# Reshaping an antibody Fv against a Micromonospora acyl carrier protein

The binder covers a mostly helical face of an acyl carrier protein from Micromonospora. An aspartate-bearing loop leads into a helix that presents serine, methionine, valine and leucine side chains, and a neighbouring helical stretch adds more nonpolar surface.

Target sequence: MTDNTRWPPGFEALLRRYLTIDEGAELTPEMALAEHGLDSMATVSLLLDLESEYAVTIPDDRLMDFVTTDVGGLWKMLADAGATPSVARDGGGMSR

Starting Fv: VH: QVQLQESGPGLVKPSETLSLTCTVSGYSITSGLGLNWIRQPFGKGLEWMGYISYSGRTNFNPSLKNRVTISRDTSKNQFSLKLSSVTAADTAVYYCARAEWFAELDYWGQGTTVTVSS VL: DIQMTQSPSSLSASVGDRVTITCRASQDGIPLVNWYQQKPGKAPKLLIYYNSNLQSGVPSRFSGSGSGTDYTFTISSLQPEDIATYFCQQAGRGRITFGGGTKLEIK

HC and LC mark the binder's heavy and light chains, each numbered sequentially and not by an antibody scheme. Every structure and every effect on binding here is computed, not measured.

In the starting model, the HC loops surround target Asp39, Ser40 and Met41 and reach across to Val67, while the LC loops lie along target Val44, Ser45, Leu47 and Leu48. Each candidate is built on the working design, the best so far, and compared with it.

## LC Gly94→Asn

LC Gly94, in CDR-L3, hydrogen-bonds to target Ser45 through its backbone. The Asn variant is predicted to bind about the same and is not kept.

Asn retains the bond and rests against that serine, while HC Phe102 loses target Leu47. A backbone bond needs no particular side chain, which may explain the tolerance.

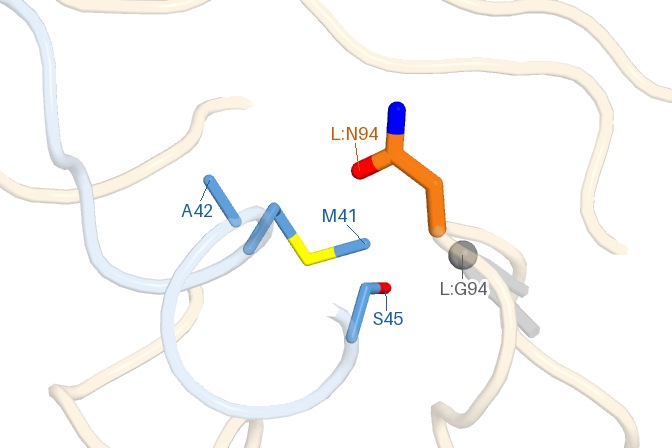
LC Gly94→Asn beside target Met41, Ala42 and Ser45, with the old residue gray, the new one orange and the target blue. Each close-up shows one of several predicted models, with close polar atoms joined by dashes; only those that persist from model to model count as bonds in the text.

## HC Leu33→Gly

HC Leu33, in CDR-H1, only grazes target Ser40. With Gly logged here, predicted affinity worsens, and Leu stays.

The model finds no reliable placement for this candidate. So slight a contact hardly explains the loss; leucine may instead support the loop's shape.

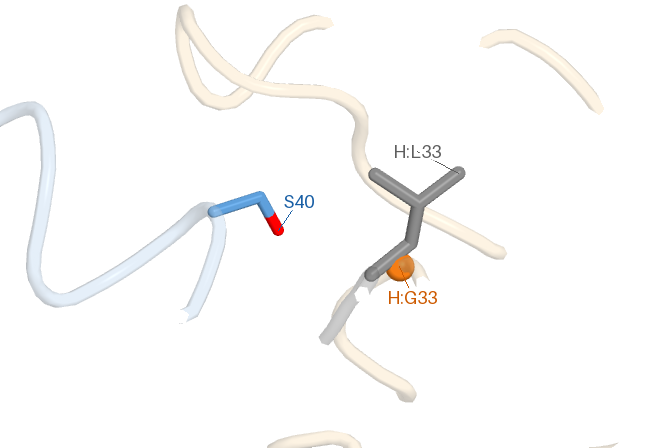
HC Leu33→Gly near target Ser40, overlaid on the earlier pose.

## HC Arg57→Asn

HC Arg57, in CDR-H2, hydrogen-bonds to the backbone of target Tyr18 and Gly37. The computed binding call for Asn is essentially unchanged, so Arg remains.

The shorter Asn makes no lasting contact. HC Tyr54 also loses its bond to target Ala34, while HC Phe102 picks up target Met64. The lost bonds may be worth little, or the new packing may offset them.

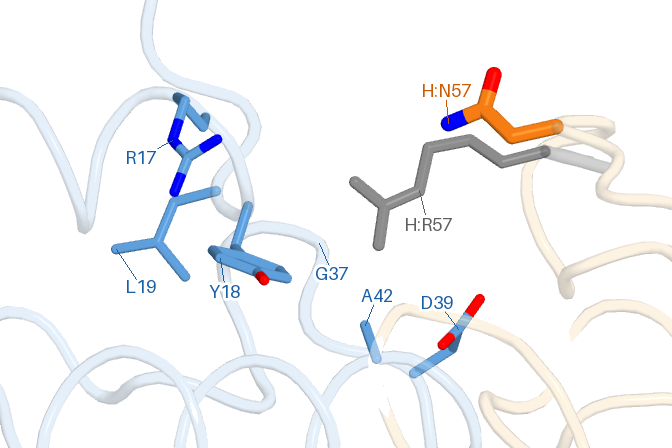
HC Arg57→Asn with target Tyr18, Gly37 and Asp39.

## HC Asn36→Phe

HC Asn36, in CDR-H1, just brushes target Met41. Computed against the working design, Phe is positive for binding, and the swap is carried forward.

The ring lies against the methionine, and HC Tyr51 gains a hydrogen bond to target Asp39. Aromatic rings suit methionine's polarizable, nonpolar side chain. These gains apparently outweigh the bonds lost from HC Gly32 and Ala99 to target Ser40, and from HC Tyr54 to target Ala34.

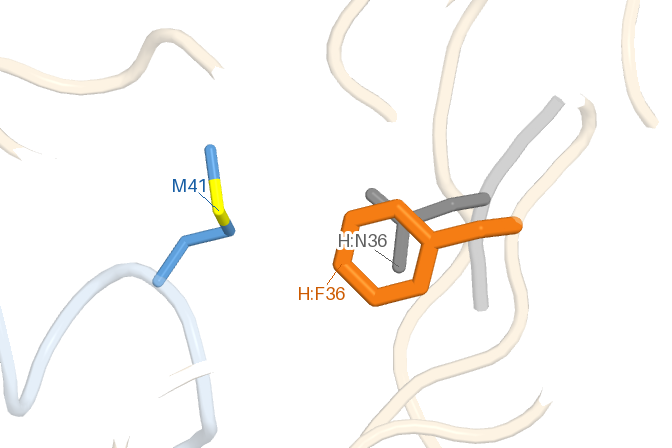
HC Asn36→Phe beside target Met41.

## HC Tyr54→Asp + LC Tyr50→Asp + LC Ile96→Leu

HC Tyr54 (CDR-H2) rests on target Asp39, LC Tyr50 (CDR-L2) on target Leu63, and LC Ile96 (CDR-L3) on target Met41. In the combined variant, predicted recognition is far poorer, and none of the swaps is kept.

No dependable pose emerges. Carboxylates beside an aspartate and a leucine plausibly bring repulsion and a desolvation cost, but the swaps cannot be judged separately.

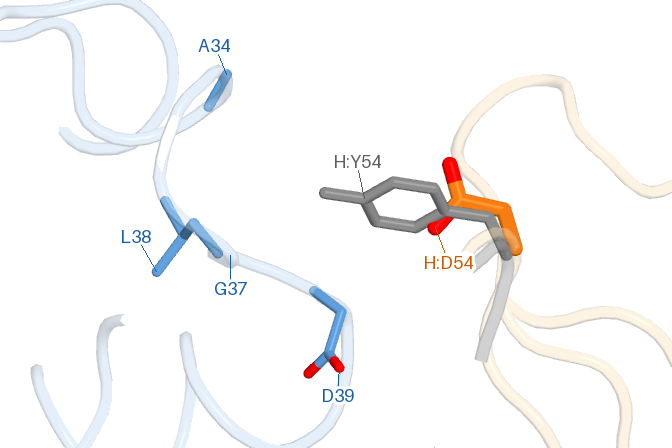
HC Tyr54→Asp near target Ala34, Gly37 and Asp39, overlaid on the earlier pose.

## HC Trp101→Gly

HC Trp101, in CDR-H3, lies against target Leu38 and Val67. Carrying Gly, the binder forms a weaker predicted interaction than the working design, so Trp stays.

The glycine backbone bonds to target Ser40, LC Pro31 gains target Val44, and LC Tyr50 gains target Met64. These additions seem unable to replace the indole's broad nonpolar surface.

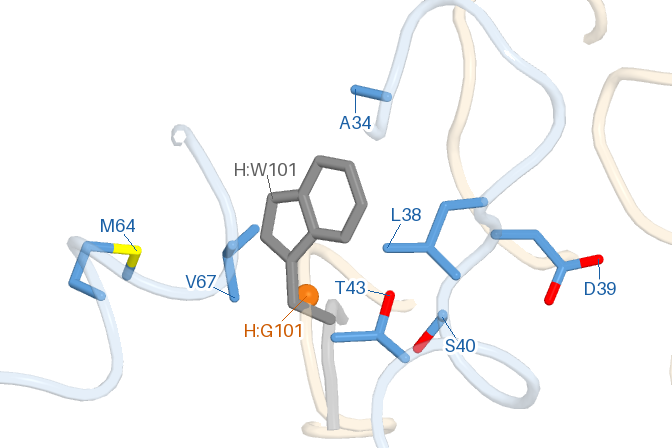
HC Trp101→Gly with target Leu38, Ser40 and Val67.

## HC Gly34→Tyr

HC Gly34, in CDR-H1, sits at the fringe of target Ser40. The Tyr variant is expected to bind far worse and is dropped.

The model cannot place it with confidence. There may be no room for a ring, or the loop may need glycine's backbone freedom.

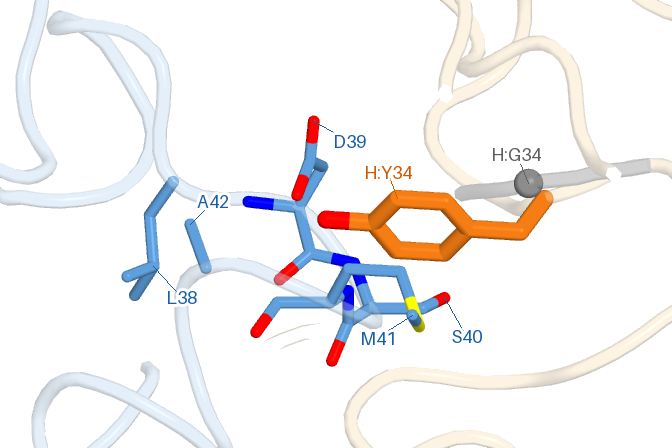
HC Gly34→Tyr near target Asp39, Ser40 and Met41, overlaid on the earlier pose.

## HC Trp101→Pro

HC Trp101 still spans target Leu38 and Val67. Logging Pro here gives lower predicted affinity, and the working design stands.

The pose is uncertain. Since flexible glycine and rigid proline both fall short, the missing indole is the likeliest shared cause.

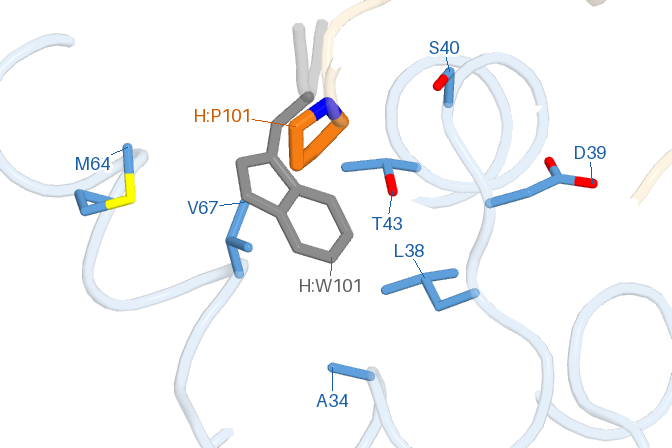
HC Trp101→Pro with target Leu38, Thr43 and Val67.

## HC Tyr51→Trp + HC Tyr54→Lys + HC Ala99→Ser

In CDR-H2, HC Tyr51 bonds to target Asp39 and touches Met41, and HC Tyr54 leans on the same aspartate. HC Ala99, in CDR-H3, skims target Ser40. The computed binding call is greatly weakened, and the candidate is set aside.

No trustworthy pose is available. Trp removes a bonding hydroxyl and Lys an aromatic face, so the fit around target Asp39 may suffer, though no single swap can be blamed.

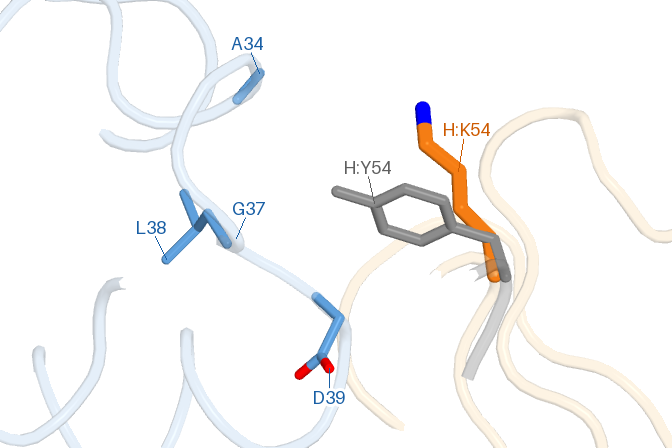
HC Tyr54→Lys near target Gly37, Leu38 and Asp39, overlaid on the earlier pose.

## LC Pro31→Thr

LC Pro31, in CDR-L1, sits against target Leu48. Computed against the working design, Thr is roughly flat for binding, and Pro stays.

Thr scarcely reaches the leucine, and HC Tyr51 loses its bond to target Asp39. Neither contact appears decisive in this setting.

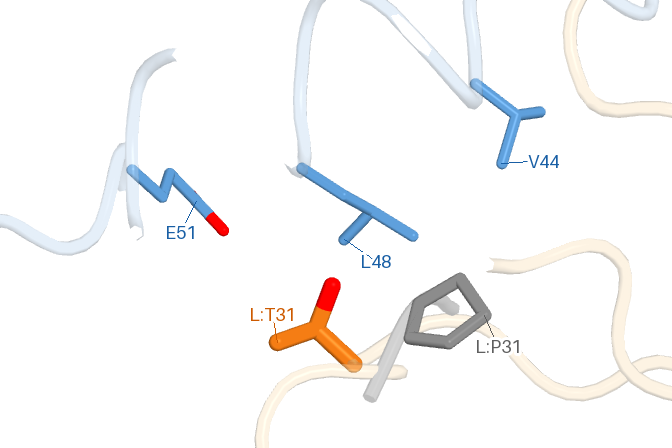
LC Pro31→Thr with target Val44, Leu48 and Glu51.

## LC Ala91→Val

LC Ala91, in CDR-L3, touches target Val44. In the Val variant, predicted recognition is better, and it becomes the working design.

Val keeps that contact, LC Ile30 joins it on target Val44, and HC Trp101 gains target Ala34 and Thr43. The added methyl groups probably fill spare nonpolar space and help neighbouring loops seat more closely.

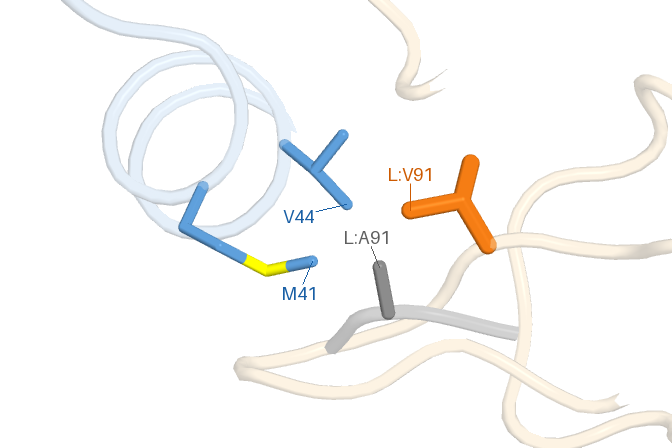
LC Ala91→Val beside target Met41 and Val44.

## HC Asn59→Tyr + HC Phe102→Leu + LC Arg93→Tyr

HC Asn59 (CDR-H2) meets target Met41, and HC Phe102 (CDR-H3) nestles among target Thr43, Leu63 and Val67. LC Arg93 (CDR-L3) lies along target Leu48 and forms a salt bridge with Asp49. Carrying these swaps, the binder forms a far weaker predicted interaction, and none is retained.

No convincing pose results. Lost aromatic packing, a lost charge pair or crowding at the methionine could each contribute.

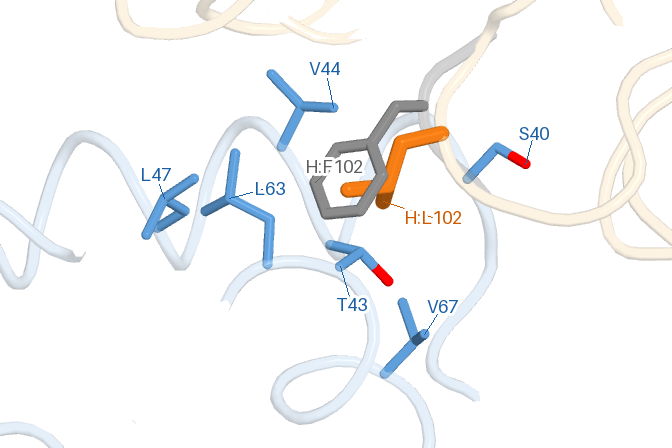
HC Phe102→Leu with target Thr43, Leu63 and Val67.

## HC Ser55→Asn + HC Phe102→Leu + LC Arg93→Gly

HC Ser55, in CDR-H2, lightly touches target Asp39, while HC Phe102 and LC Arg93 hold the contacts just described. This variant is predicted to bind far worse and is discarded.

Its placement is again unresolved. The overlap with the previous candidate casts suspicion on HC position 102 and LC position 93 without separating them.

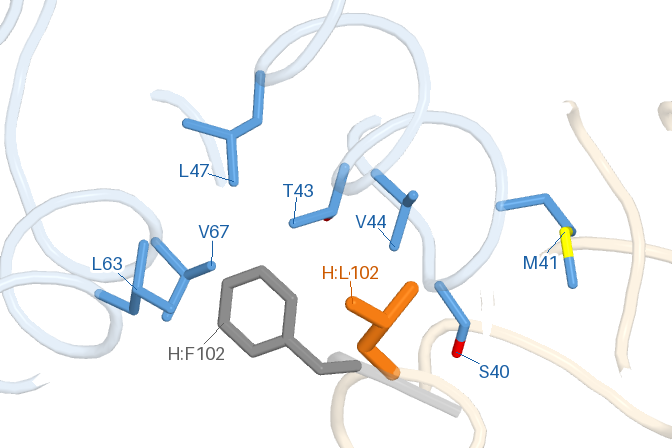
HC Phe102→Leu near target Thr43, Leu63 and Val67, overlaid on the earlier pose.

## HC Phe102→Leu

Here only HC Phe102 changes, at its site among target Thr43, Leu63 and Val67. With Leu logged, predicted affinity falls sharply, so Phe stays.

Leu keeps only target Leu63. Being hydrophobic seems insufficient, as the patch probably needs the ring's reach and flat face.

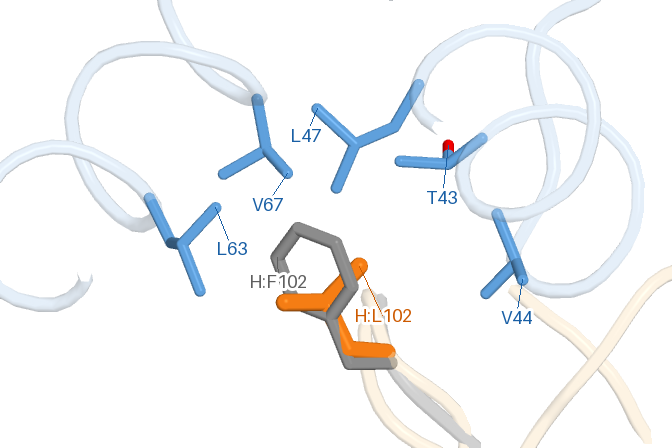
HC Phe102→Leu with target Thr43, Leu47, Leu63 and Val67.

## LC Arg93→Tyr

LC Arg93, which lies on target Leu48 and pairs with Asp49, now changes alone. The computed binding call is much weakened, and this candidate is not carried forward.

Tyr still touches the leucine but offers the aspartate a hydrogen bond in place of the salt bridge. Other contacts shuffle: HC Trp101 loses target Thr43 and LC Ile30 loses target Leu47, while LC Pro31 gains target Leu48. In this background, the lost charge or the altered seating may be responsible.

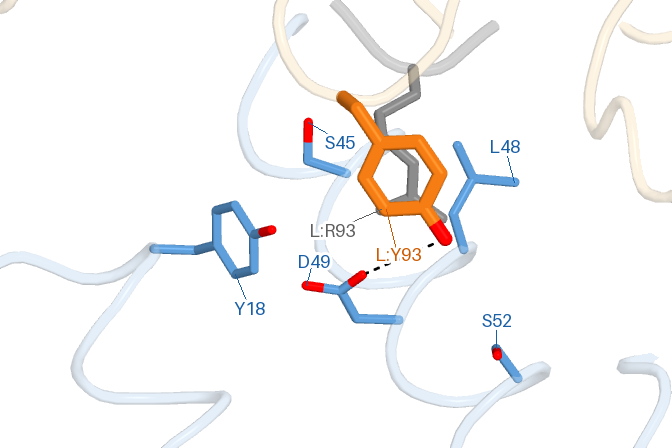
LC Arg93→Tyr with target Ser45, Leu48 and Asp49.

## HC Glu104→Arg + LC Arg93→Tyr + LC Gly94→Asn

HC Glu104, in CDR-H3, has no persistent target contact. LC Arg93 engages target Leu48 and Asp49, and LC Gly94 now only grazes target Met41 and Ser45. Computed against the working design, the combination is positive for binding, and all three swaps are kept.

LC Tyr93 lies across target Ser45, Leu48 and Asp49 and hydrogen-bonds to the aspartate, while LC Asn94 bonds to the serine. HC Arg57 gains target Ala42, HC Phe102 gains target Val44, and the HC Ala103 backbone bonds to target Ser40. HC Tyr54 lets go of target Gly37.

LC Tyr93 alone is unfavorable, and LC Asn94 is neutral in the starting design, so context matters. The two may cooperate around target Ser45. HC Arg104 makes no stable contact, but could restore positive charge near this acidic target. It is never tested alone, and the credit belongs to the set.

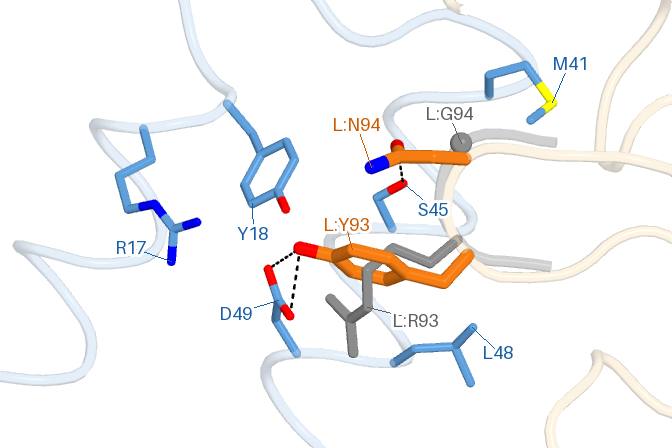
LC Arg93→Tyr + LC Gly94→Asn with target Met41, Ser45, Leu48 and Asp49.

## HC Phe102→Leu, revisited

HC Phe102 now contacts target Thr43, Val44, Leu63, Met64 and Val67. In the Leu variant, predicted recognition is poorer, and Phe remains.

Leu reaches only target Val44 and Val67. HC Trp101 gains target Ser40, but LC Ile30 loses target Leu47. The penalty is milder than before, yet the smaller side chain again appears to underfill the patch.

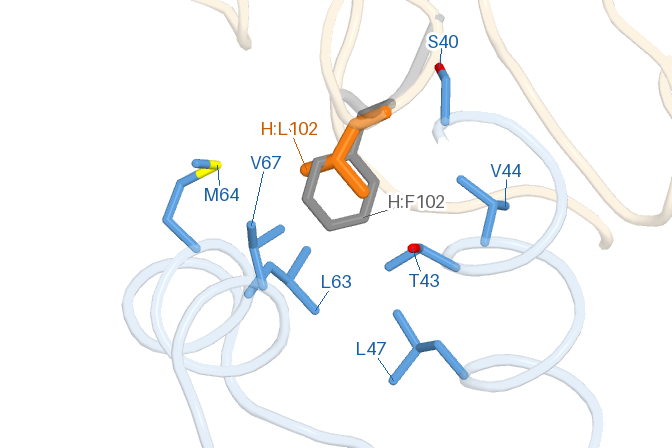
HC Phe102→Leu with target Thr43, Val44, Leu63, Met64 and Val67.

## The resulting design

The best design carries HC Asn36→Phe + HC Glu104→Arg + LC Ala91→Val + LC Arg93→Tyr + LC Gly94→Asn. It is predicted to bind far better than the start, with moderate confidence in the modelled interface.

Final Fv: VH: QVQLQESGPGLVKPSETLSLTCTVSGYSITSGLGLFWIRQPFGKGLEWMGYISYSGRTNFNPSLKNRVTISRDTSKNQFSLKLSSVTAADTAVYYCARAEWFARLDYWGQGTTVTVSS VL: DIQMTQSPSSLSASVGDRVTITCRASQDGIPLVNWYQQKPGKAPKLLIYYNSNLQSGVPSRFSGSGSGTDYTFTISSLQPEDIATYFCQQVGYNRITFGGGTKLEIK

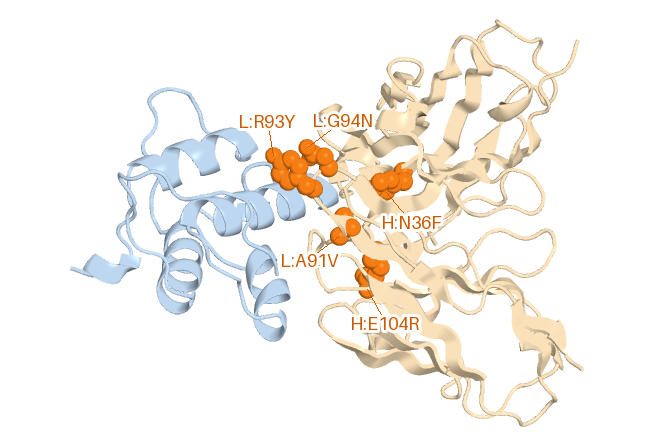
The whole final complex, with the target pale blue, the binder pale orange and side chains that differ from the start as orange spheres.

## What this target wants from a binder

The predictions favor an aromatic core in CDR-H3, with HC Trp101 over target Leu38, Thr43 and Val67, and HC Phe102 bridging from target Thr43 and Val44 to Leu63, Met64 and Val67. They also favor fuller nonpolar packing nearby, from HC Phe36 on target Met41 and LC Val91 on target Val44.

Around that core, the favored design keeps HC Tyr51 and Tyr54 against target Asp39. Target Asp49 is served either by LC Arg93 or by LC Tyr93 accompanied by LC Asn94 and HC Arg104. LC Pro31 and HC Arg57 look more forgiving, though each rests on a single swap.

The predictions argue against shrinking either CDR-H3 aromatic, stripping HC Leu33 to glycine, putting a bulky ring at HC Gly34, or introducing LC Tyr93 alone. Replacing interface tyrosines with charged residues also looks unfavorable, although that evidence comes only from combined swaps.